The binder covers a patch of the target built from three parts. An edge strand runs through E9, K10, L11, E12 and I13, with K71 on a neighbouring strand. A loop follows at D14 and F15. A helix supplies R95, I102, E103, L105, A106, M109, N110 and K113. The patch is mixed: L11, I13, I102, L105, A106 and M109 are nonpolar, while E9, E12, D14 and E103 are acidic and K10, K71, R95 and K113 are basic.

The target is a DUF1499 domain-containing protein from the TACK group, and the binder is a nanobody. Everything here, structures and outcomes alike, is computed; nothing has been measured in a laboratory. Residues are numbered sequentially along each chain, not by an antibody scheme.

Target sequence: MAYLRDEKEKLEIDFSLGKVWAAISKAVKELEWTIQEQNNSDYKLKIKTKPGFLAYSSIFHIEVNSVDENKTHMTVYAETPVTTITAMADFGRTRDRIDRFIEALAKQMNKEKNKQLTAQKNTDNKDKEHSHQ

Starting binder sequence: QVQLVETGGGLVQAGGSLRLSCAASGNISRIIKLGWFRQAPGKQRELVAAISNDGSISYADSVKGRFTISRDNTKGSVYLQMNSLKPEDTAVYYCAAKASISGTISRTYWGRGTQVTVSS

Predicted complex (target, then binder):
Amino acid sequence: MAYLRDEKEKLEIDFSLGKVWAAISKAVKELEWTIQEQNNSDYKLKIKTKPGFLAYSSIFHIEVNSVDENKTHMTVYAETPVTTITAMADFGRTRDRIDRFIEALAKQMNKEKNKQLTAQKNTDNKDKEHSHQ
Amino acid sequence: QVQLVETGGGLVQAGGSLRLSCAASGNISRIIKLGWFRQAPGKQRELVAAISNDGSISYADSVKGRFTISRDNTKGSVYLQMNSLKPEDTAVYYCAAKASISGTISRTYWGRGTQVTVSS
Repeated sequence: MAYLRDEKEKLEIDFSLGKVWAAISKAVKELEWTIQEQNNSDYKLKIKTKPGFLAYSSIFHIEVNSVDENKTHMTVYAETPVTTITAMADFGRTRDRIDRFIEALAKQMNKEKNKQLTAQKNTDNKDKEHSHQ
Repeated sequence: QVQLVETGGGLVQAGGSLRLSCAASGNISRIIKLGWFRQAPGKQRELVAAISNDGSISYADSVKGRFTISRDNTKGSVYLQMNSLKPEDTAVYYCAAKASISGTISRTYWGRGTQVTVSS
């Protein structure tokens, strides 16, 4: 007997849609998960996680929407098939996978934040050098 | 995890007043913004008022001058004083808390909502 466990997550990310969209792909690559479907017009992704020991893969349905120039909303709907035999071993696994994805995405967004800080520092140094000359 | 409980909704005549209260519990140390949203039947949920940790306050244009948001800095409570109520203010009012998960990623927690009905 099989059924679906599911979980939903809605998040706000303080970056533009384009930067978040690119970071999602990098997070999926870091996790070694598979993009099954990608719609660049509607900003929708379907992702398959790695299977676990005695556990099915989860399917992630991800949608991203711009809020403004520097804010993006991301919705994650994750579902995992389970059997009566595997249900106890799979308890909390779908939520754990969502948490791992959010952690991987946060790492990518931190890299993007550091890129912005480095670019700002270089611009400030150029301005300072010109004003002293 | 944050839990939000709204109280203070009800039925009131146009021109009347109501005071909504929201108690936040759980891991409230990560909350960076508290606010009120409302949703009328068949309409999208809309921001009514919000208050940030730095004390910044925002209101929807439709409620400016009539509604006042406030918070109790010691209790994690947020309030909405609603004066000069109109029938178009009729909606389910939701307390919302924006909590930081990381420096650039946040999650919004929602209460169950409380019904406000303004009769003409």

The starting design meets this patch with CDR3, its third variable loop. In the model, K98 forms a salt bridge with the target's E12 but sits near the like-charged K71. T104 and S106 make backbone-to-backbone hydrogen bonds with D14 and E12, and T104 also touches F15. I105 packs against L11, I13, L105 and A106. R107 pairs with E9 and touches L11, with the like charge of R95 nearby. This design is the first template. Each round changes the current template, and a mutation is carried forward only if the predictions favor it.

Q: What consequence do I101V, T104K and I105N, made together, have for the binding of the binder to the target?

A: Binding is predicted to become far weaker, so the template stays as it is. In the template, I101 makes only slight contact with the target's L11 and I102, T104 bonds to D14 through its backbone and touches F15, and I105 packs on four nonpolar residues. With all three mutations, the model no longer settles on a reliable placement, so no new contacts can be read. A likely factor is polar N105 facing a nonpolar patch, but the round cannot separate the three changes.

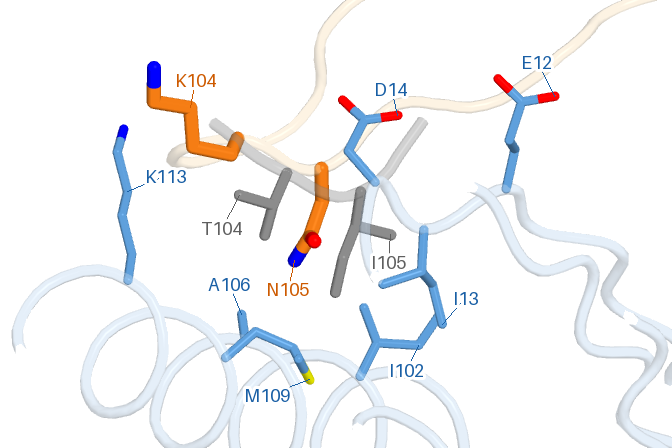
I105N and T104K laid onto the earlier design's pose, with old side chains gray, new ones orange and target residues including I13, D14, A106 and M109 blue. Only one of the repeated predictions is pictured each time, with dashes for its possible hydrogen bonds; the description keeps to bonds found in a majority of the models.

Q: Do T104V, S106E and R107L together make this binder a better binder?

A: No, a worse one, by prediction; the template is kept. V104 keeps the backbone bond to D14 and the contact with F15, and adds A106, M109, N110 and K113. E106 keeps its backbone bond to E12 but brings a negative charge near E12 and D14. L107 gives up the salt bridge with E9 and touches L11 and I102 instead. Elsewhere, the binder's K98 loses its salt bridge with E12, while Q1 reaches R95 and R30 pairs with E103. The lost and clashing charges may outweigh the added contacts, though no single mutation can be blamed.

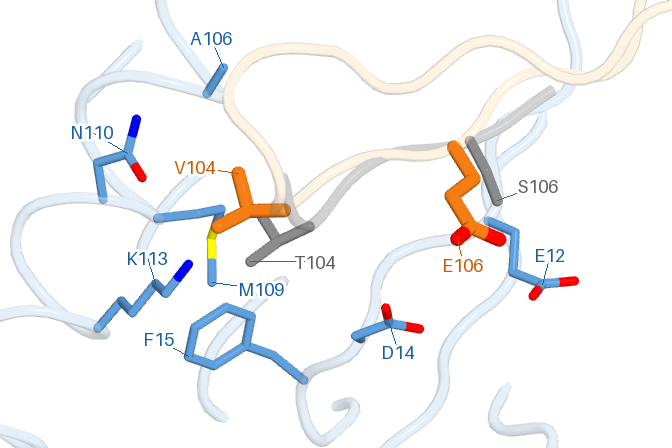
T104V and S106E, with target residues E12, D14, F15, A106, M109, N110 and K113.

Q: Does I105T cost us anything in binding to the target?

A: Yes, a large loss of binding is predicted, and the template is unchanged. I105 packs on the target's L11, I13, L105 and A106. With T105 the model finds no dependable pose, so the replacement's contacts are unknown. Threonine is smaller and more polar than isoleucine, which probably suits this nonpolar patch poorly.

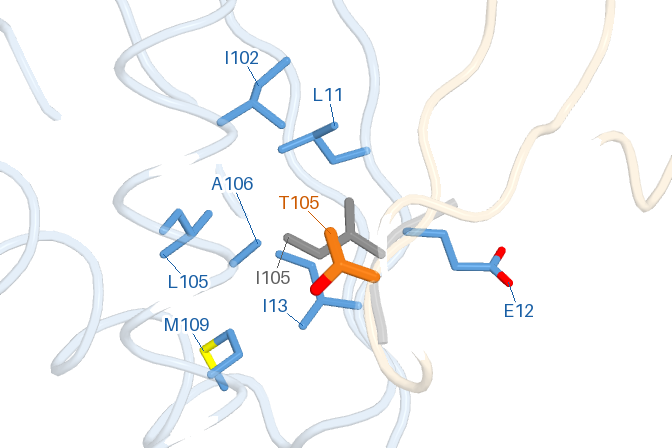
I105T, with target residues L11, E12, I13, I102, L105, A106 and M109.

Q: What consequence does T104F have for the binding of the binder to the target?

A: Binding is predicted to become stronger, and F104 enters the template. The backbone bond between residue 104 and the target's D14 remains, as does the contact with F15. The new side chain also reaches M109, N110 and K113 on the helix, which T104 does not touch. The gain probably comes from a larger nonpolar side chain covering more of the target.

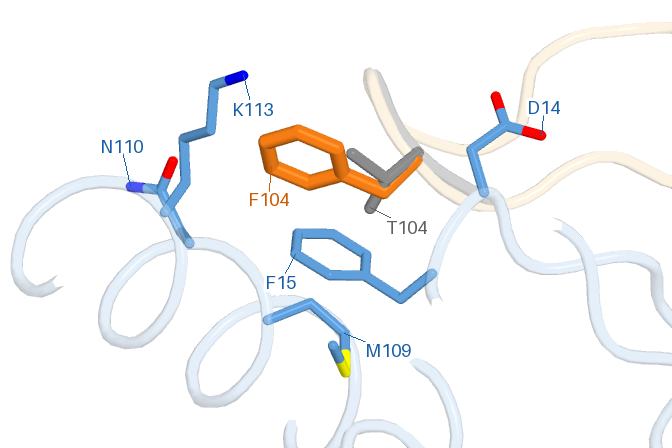
T104F, with target residues D14, F15, M109, N110 and K113.

Q: Does I105L, tried on the template with F104, make this binder a better binder?

A: No, a much worse one in the model, so I105 stays. Isoleucine and leucine are equally greasy and the same size, but their side chains branch at different places. Here the binder's L105 keeps only I13, losing the target's L11, L105 and A106. Neighbouring F104 gains A106 and loses K113. The shape of the side chain, not just its greasiness, seems to matter in this template.

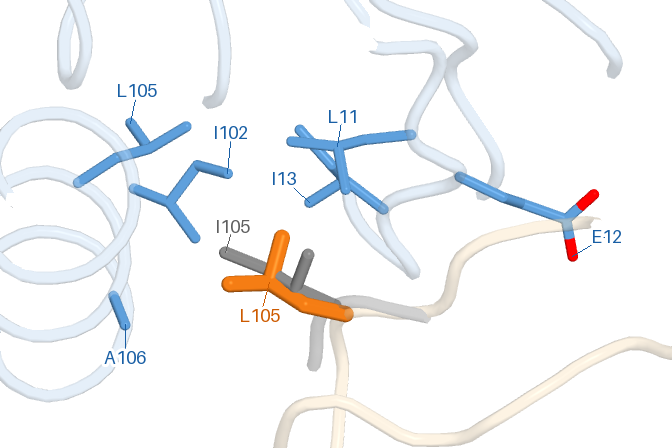
I105L, with target residues L11, E12, I13, I102, L105 and A106.

Q: Does G103I cost us anything in binding to the target?

A: No cost and no gain: predicted binding holds about level, and G103 remains in the template. Glycine has no side chain and only grazes D14. I103 makes equally slight contact with A106 and N110, while the binder's I101 now packs on the target's L11 and I102. These extra nonpolar contacts bring no visible benefit, and the contacts do not say why.

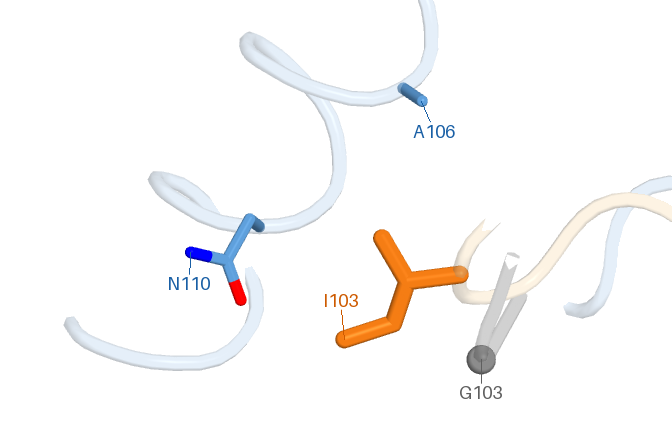
G103I, with target residues A106 and N110.

Q: What consequence does S100Y have for the binding of the binder to the target?

A: Binding is predicted to become stronger, and Y100 joins F104 in the template. S100 has no steady contact with the target. Y100 packs against D14 and forms a hydrogen bond with it. An aromatic side chain appears to suit this position at the rim of the loop, where serine is too small to contribute.

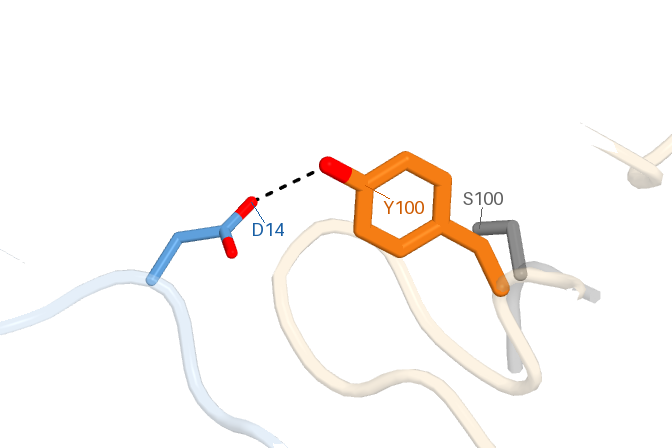
S100Y, with target residue D14.

Q: Do S102D, I105R and S106T together make this binder a better binder?

A: No, a far worse one by prediction, and the template keeps all three original residues. S102 only brushes A106. I105 fills the nonpolar patch of L11, I13, L105 and A106. S106 bonds to E12 through its backbone, and its side chain also bonds to E12's backbone. With the mutations in place, no trustworthy pose emerges. Charged R105 facing that nonpolar patch is a plausible problem, but the three changes are not separated here.

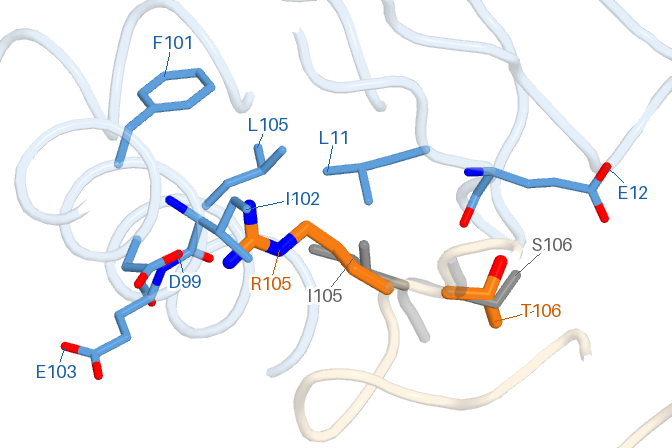
I105R and S106T laid onto the earlier design's pose, with target residues L11, E12, D99, F101, I102, E103 and L105.

Q: Does I105N, now made alone, cost us anything in binding to the target?

A: Yes, a large loss is predicted, and the template does not change. I105 again starts from contacts with L11, I13, L105 and A106, and again the model offers no settled position for its replacement. Asparagine is polar, so it probably makes a poor partner for these nonpolar residues. This time no other mutation shares the blame.

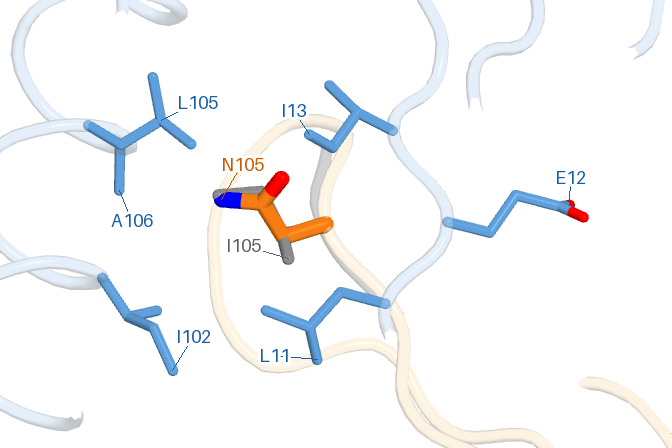
I105N laid onto the earlier design's pose, with target residues L11, E12, I13, I102, L105 and A106.

Q: What consequence does R107F have for the binding of the binder to the target?

A: Binding is predicted to become far weaker, so R107 stays. Arginine pairs with the target's E9 and packs on L11, despite the like charge of R95 nearby. F107 still touches both E9 and L11, but it has no charge. Losing the salt bridge with E9 is the likeliest reason, since contact with the same two residues does not make up for it.

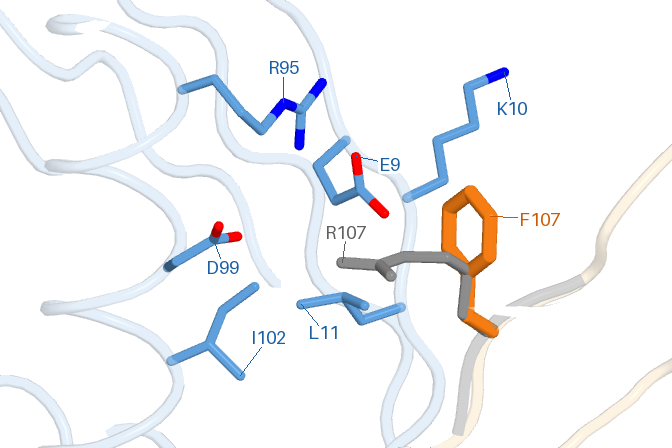
R107F, with target residues E9, K10, L11, R95, D99 and I102.

Q: Does F104V make this binder a better binder?

A: No, it's no different by prediction, and F104 remains in the template. Both residues keep the backbone bond to D14 and touch F15 and M109. V104 loses F104's contacts with N110 and K113 but packs on D14. A nonpolar side chain seems to be enough here, even a smaller one.

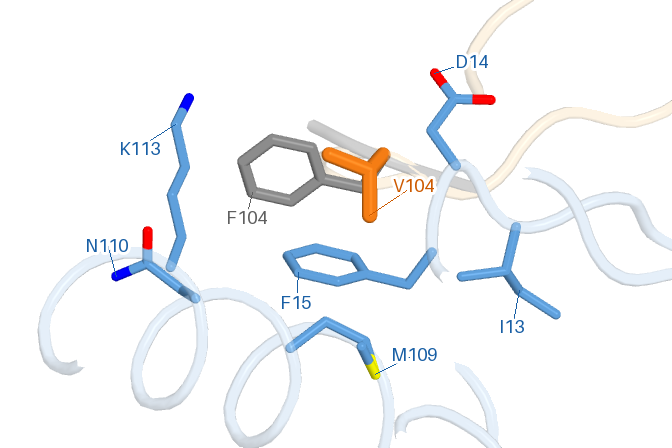
F104V, with target residues I13, D14, F15, M109, N110 and K113.

Q: Does S106E cost us anything in binding to the target?

A: Yes, some binding is lost in the prediction, and S106 stays. The backbone bond to E12 survives, but the bond from serine's side chain to E12's backbone goes. E106 packs on E12 and gains a salt bridge with K71, yet its negative charge also lies close to those of E12 and D14. That repulsion probably outweighs the new pairing.

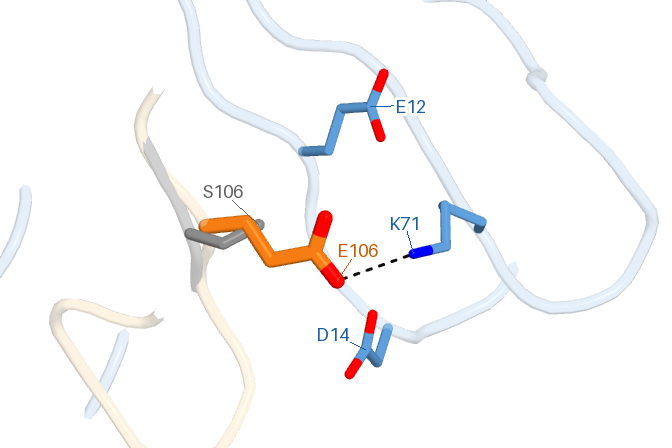
S106E, with target residues E12, D14 and K71.

Q: What consequence do I28T, S102W and G103P, made together, have for the binding of the binder to the target?

A: Binding is predicted to become stronger, and all three mutations enter the template beside Y100 and F104. Position 28, in CDR1, has no steady contact with the target before or after. S102 barely meets A106, whereas W102 packs on both E103 and A106. G103 has no steady contact, and P103 only grazes N110. The large aromatic W102 shows the clearest new contact and may drive the gain, but the three mutations were never tested apart.

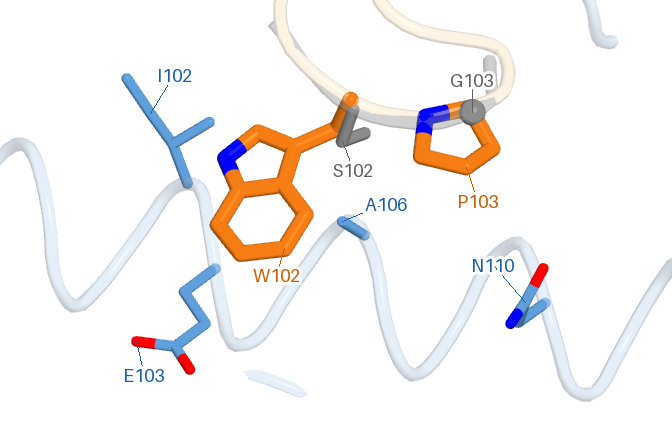
S102W and G103P, with target residues I102, E103, A106 and N110.

Q: Does I105L, tried again on the new template, make this binder a better binder?

A: No, it's no different this time by prediction, and I105 is kept. The binder's L105 touches I13, A106 and M109, giving up the target's L11 and L105, while F104 adds D14. On the earlier template the same mutation left only I13 in contact. Leucine keeps more nonpolar contact here, which may be why it is now tolerated.

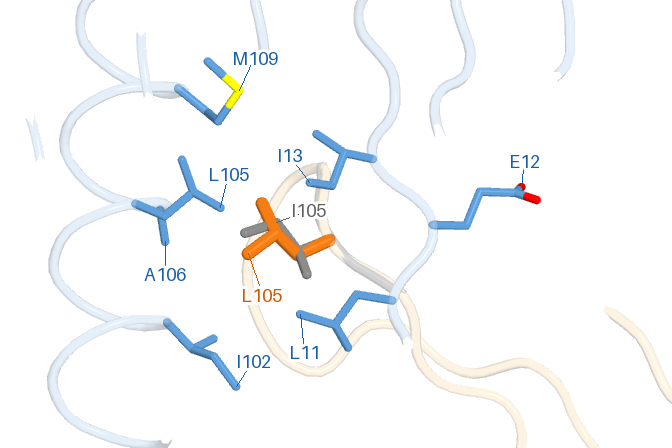
I105L, with target residues L11, E12, I13, I102, L105, A106 and M109.

Q: Does Y100F cost us anything in binding to the target?

A: No cost; predicted binding holds, and Y100 remains in the template. Phenylalanine is tyrosine without the hydroxyl group, so the hydrogen bond to D14 disappears and only slight contact remains. F104 also loses M109. The hydrogen bond therefore seems to add little, and an aromatic ring may be what matters at position 100.

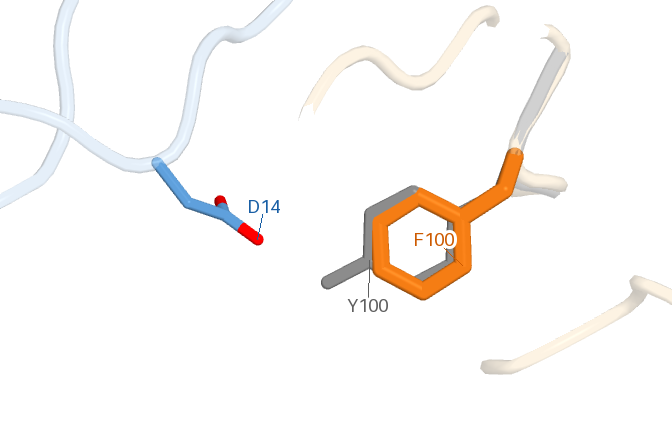
Y100F, with target residue D14.

Q: What consequence does S106T have for the binding of the binder to the target?

A: None; binding is predicted to stay about the same, and S106 is retained. The backbone bond to E12 is present with either residue. T106 adds a bond from its side chain to E12's backbone, and F104 gains contact with D14. Threonine is also small and uncharged, so it probably fits about as well as serine.

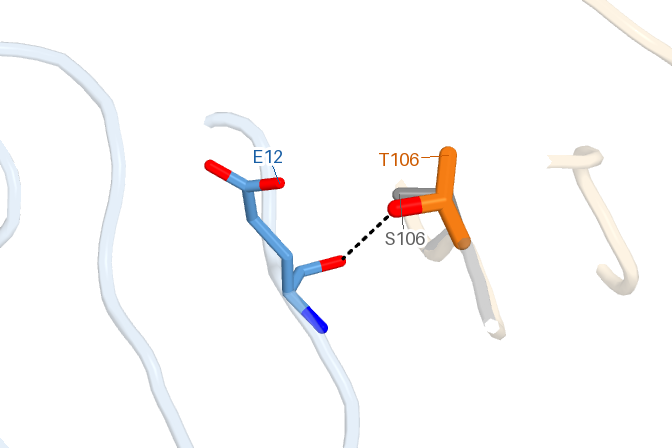
S106T, with target residue E12.

Q: Does I105Y make this binder a better binder?

A: No, a much worse one by prediction, and the template holds. Y105 still packs on the target's I13, L105 and A106 but loses L11. Next to it, F104 gains D14 and loses M109. Tyrosine is bulkier than isoleucine and carries a polar hydroxyl, so it probably fits this nonpolar patch less well, even though much of the contact survives.

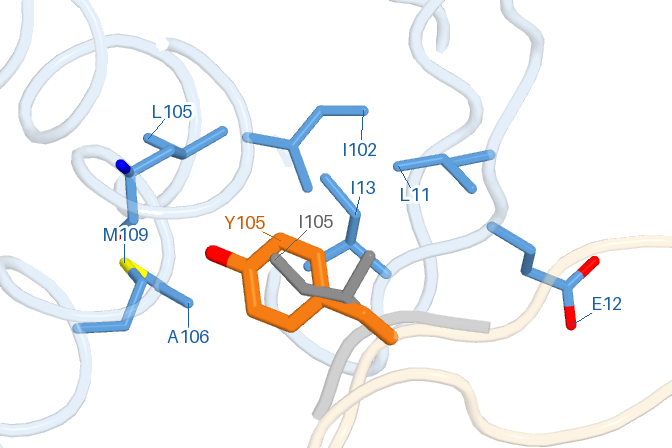
I105Y, with target residues L11, E12, I13, I102, L105, A106 and M109.

Q: Does Y100R cost us anything in binding to the target?

A: Yes, binding is lost in the prediction, and Y100 stays. R100 forms a salt bridge with D14 in place of tyrosine's hydrogen bond and packing. Meanwhile the binder's I105 loses contact with the target's L105. The opposite charges look favorable, but they evidently do not replace the aromatic ring in the model.

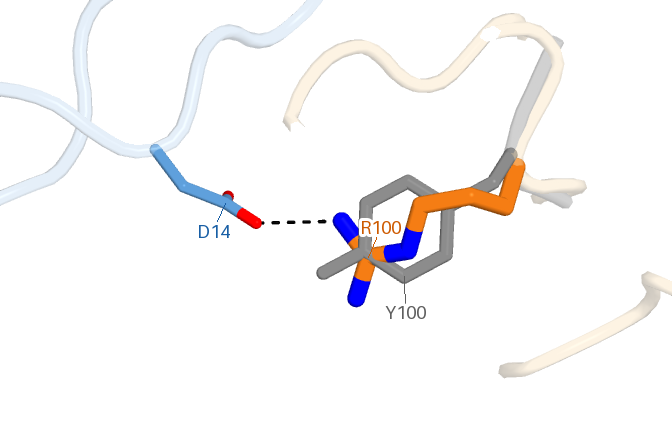
Y100R, with target residue D14.

Q: Which design is the overall best, and how does it differ from the start?

A: It is the last template, carrying I28T, S100Y, S102W, G103P and T104F. Its binding is predicted to be far stronger than the starting design's, and its modelled interface is confident.

Final binder sequence: QVQLVETGGGLVQAGGSLRLSCAASGNTSRIIKLGWFRQAPGKQRELVAAISNDGSISYADSVKGRFTISRDNTKGSVYLQMNSLKPEDTAVYYCAAKAYIWPFISRTYWGRGTQVTVSS

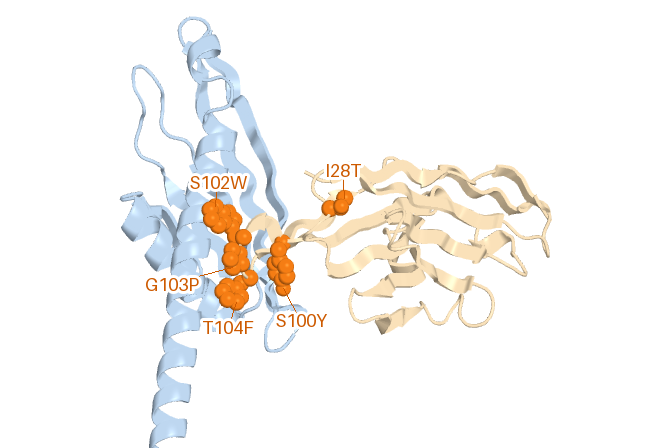
The whole final complex, with the target pale blue, the binder pale orange and the side chains that differ from the start shown as orange spheres.

Q: What does this target want from a binder?

A: The predictions favor a CDR3 that combines a nonpolar center with well-placed charges. Position 105 is the most sensitive: it wants isoleucine against L11, I13, L105 and A106. Leucine is tolerated only in the later template, while threonine, asparagine and tyrosine are each predicted to be very costly. Position 104 favors a nonpolar side chain near F15 and M109, with phenylalanine and valine about equal. Position 100 favors an aromatic ring beside D14, and arginine's charge is no substitute.

Position 107 should keep its arginine to pair with E9. Position 106 should stay small and uncharged, as serine or threonine, because a glutamate there lies too close to E12 and D14. K98 pairs with E12 throughout the final model, but no round changes it, so its importance is untested. Tryptophan at 102 looks promising against E103 and A106, though its share of the gain is unproven, as are those of T28 and P103. Above all, avoid polar or charged residues facing the nonpolar patch, and avoid negative charge beside the target's acids.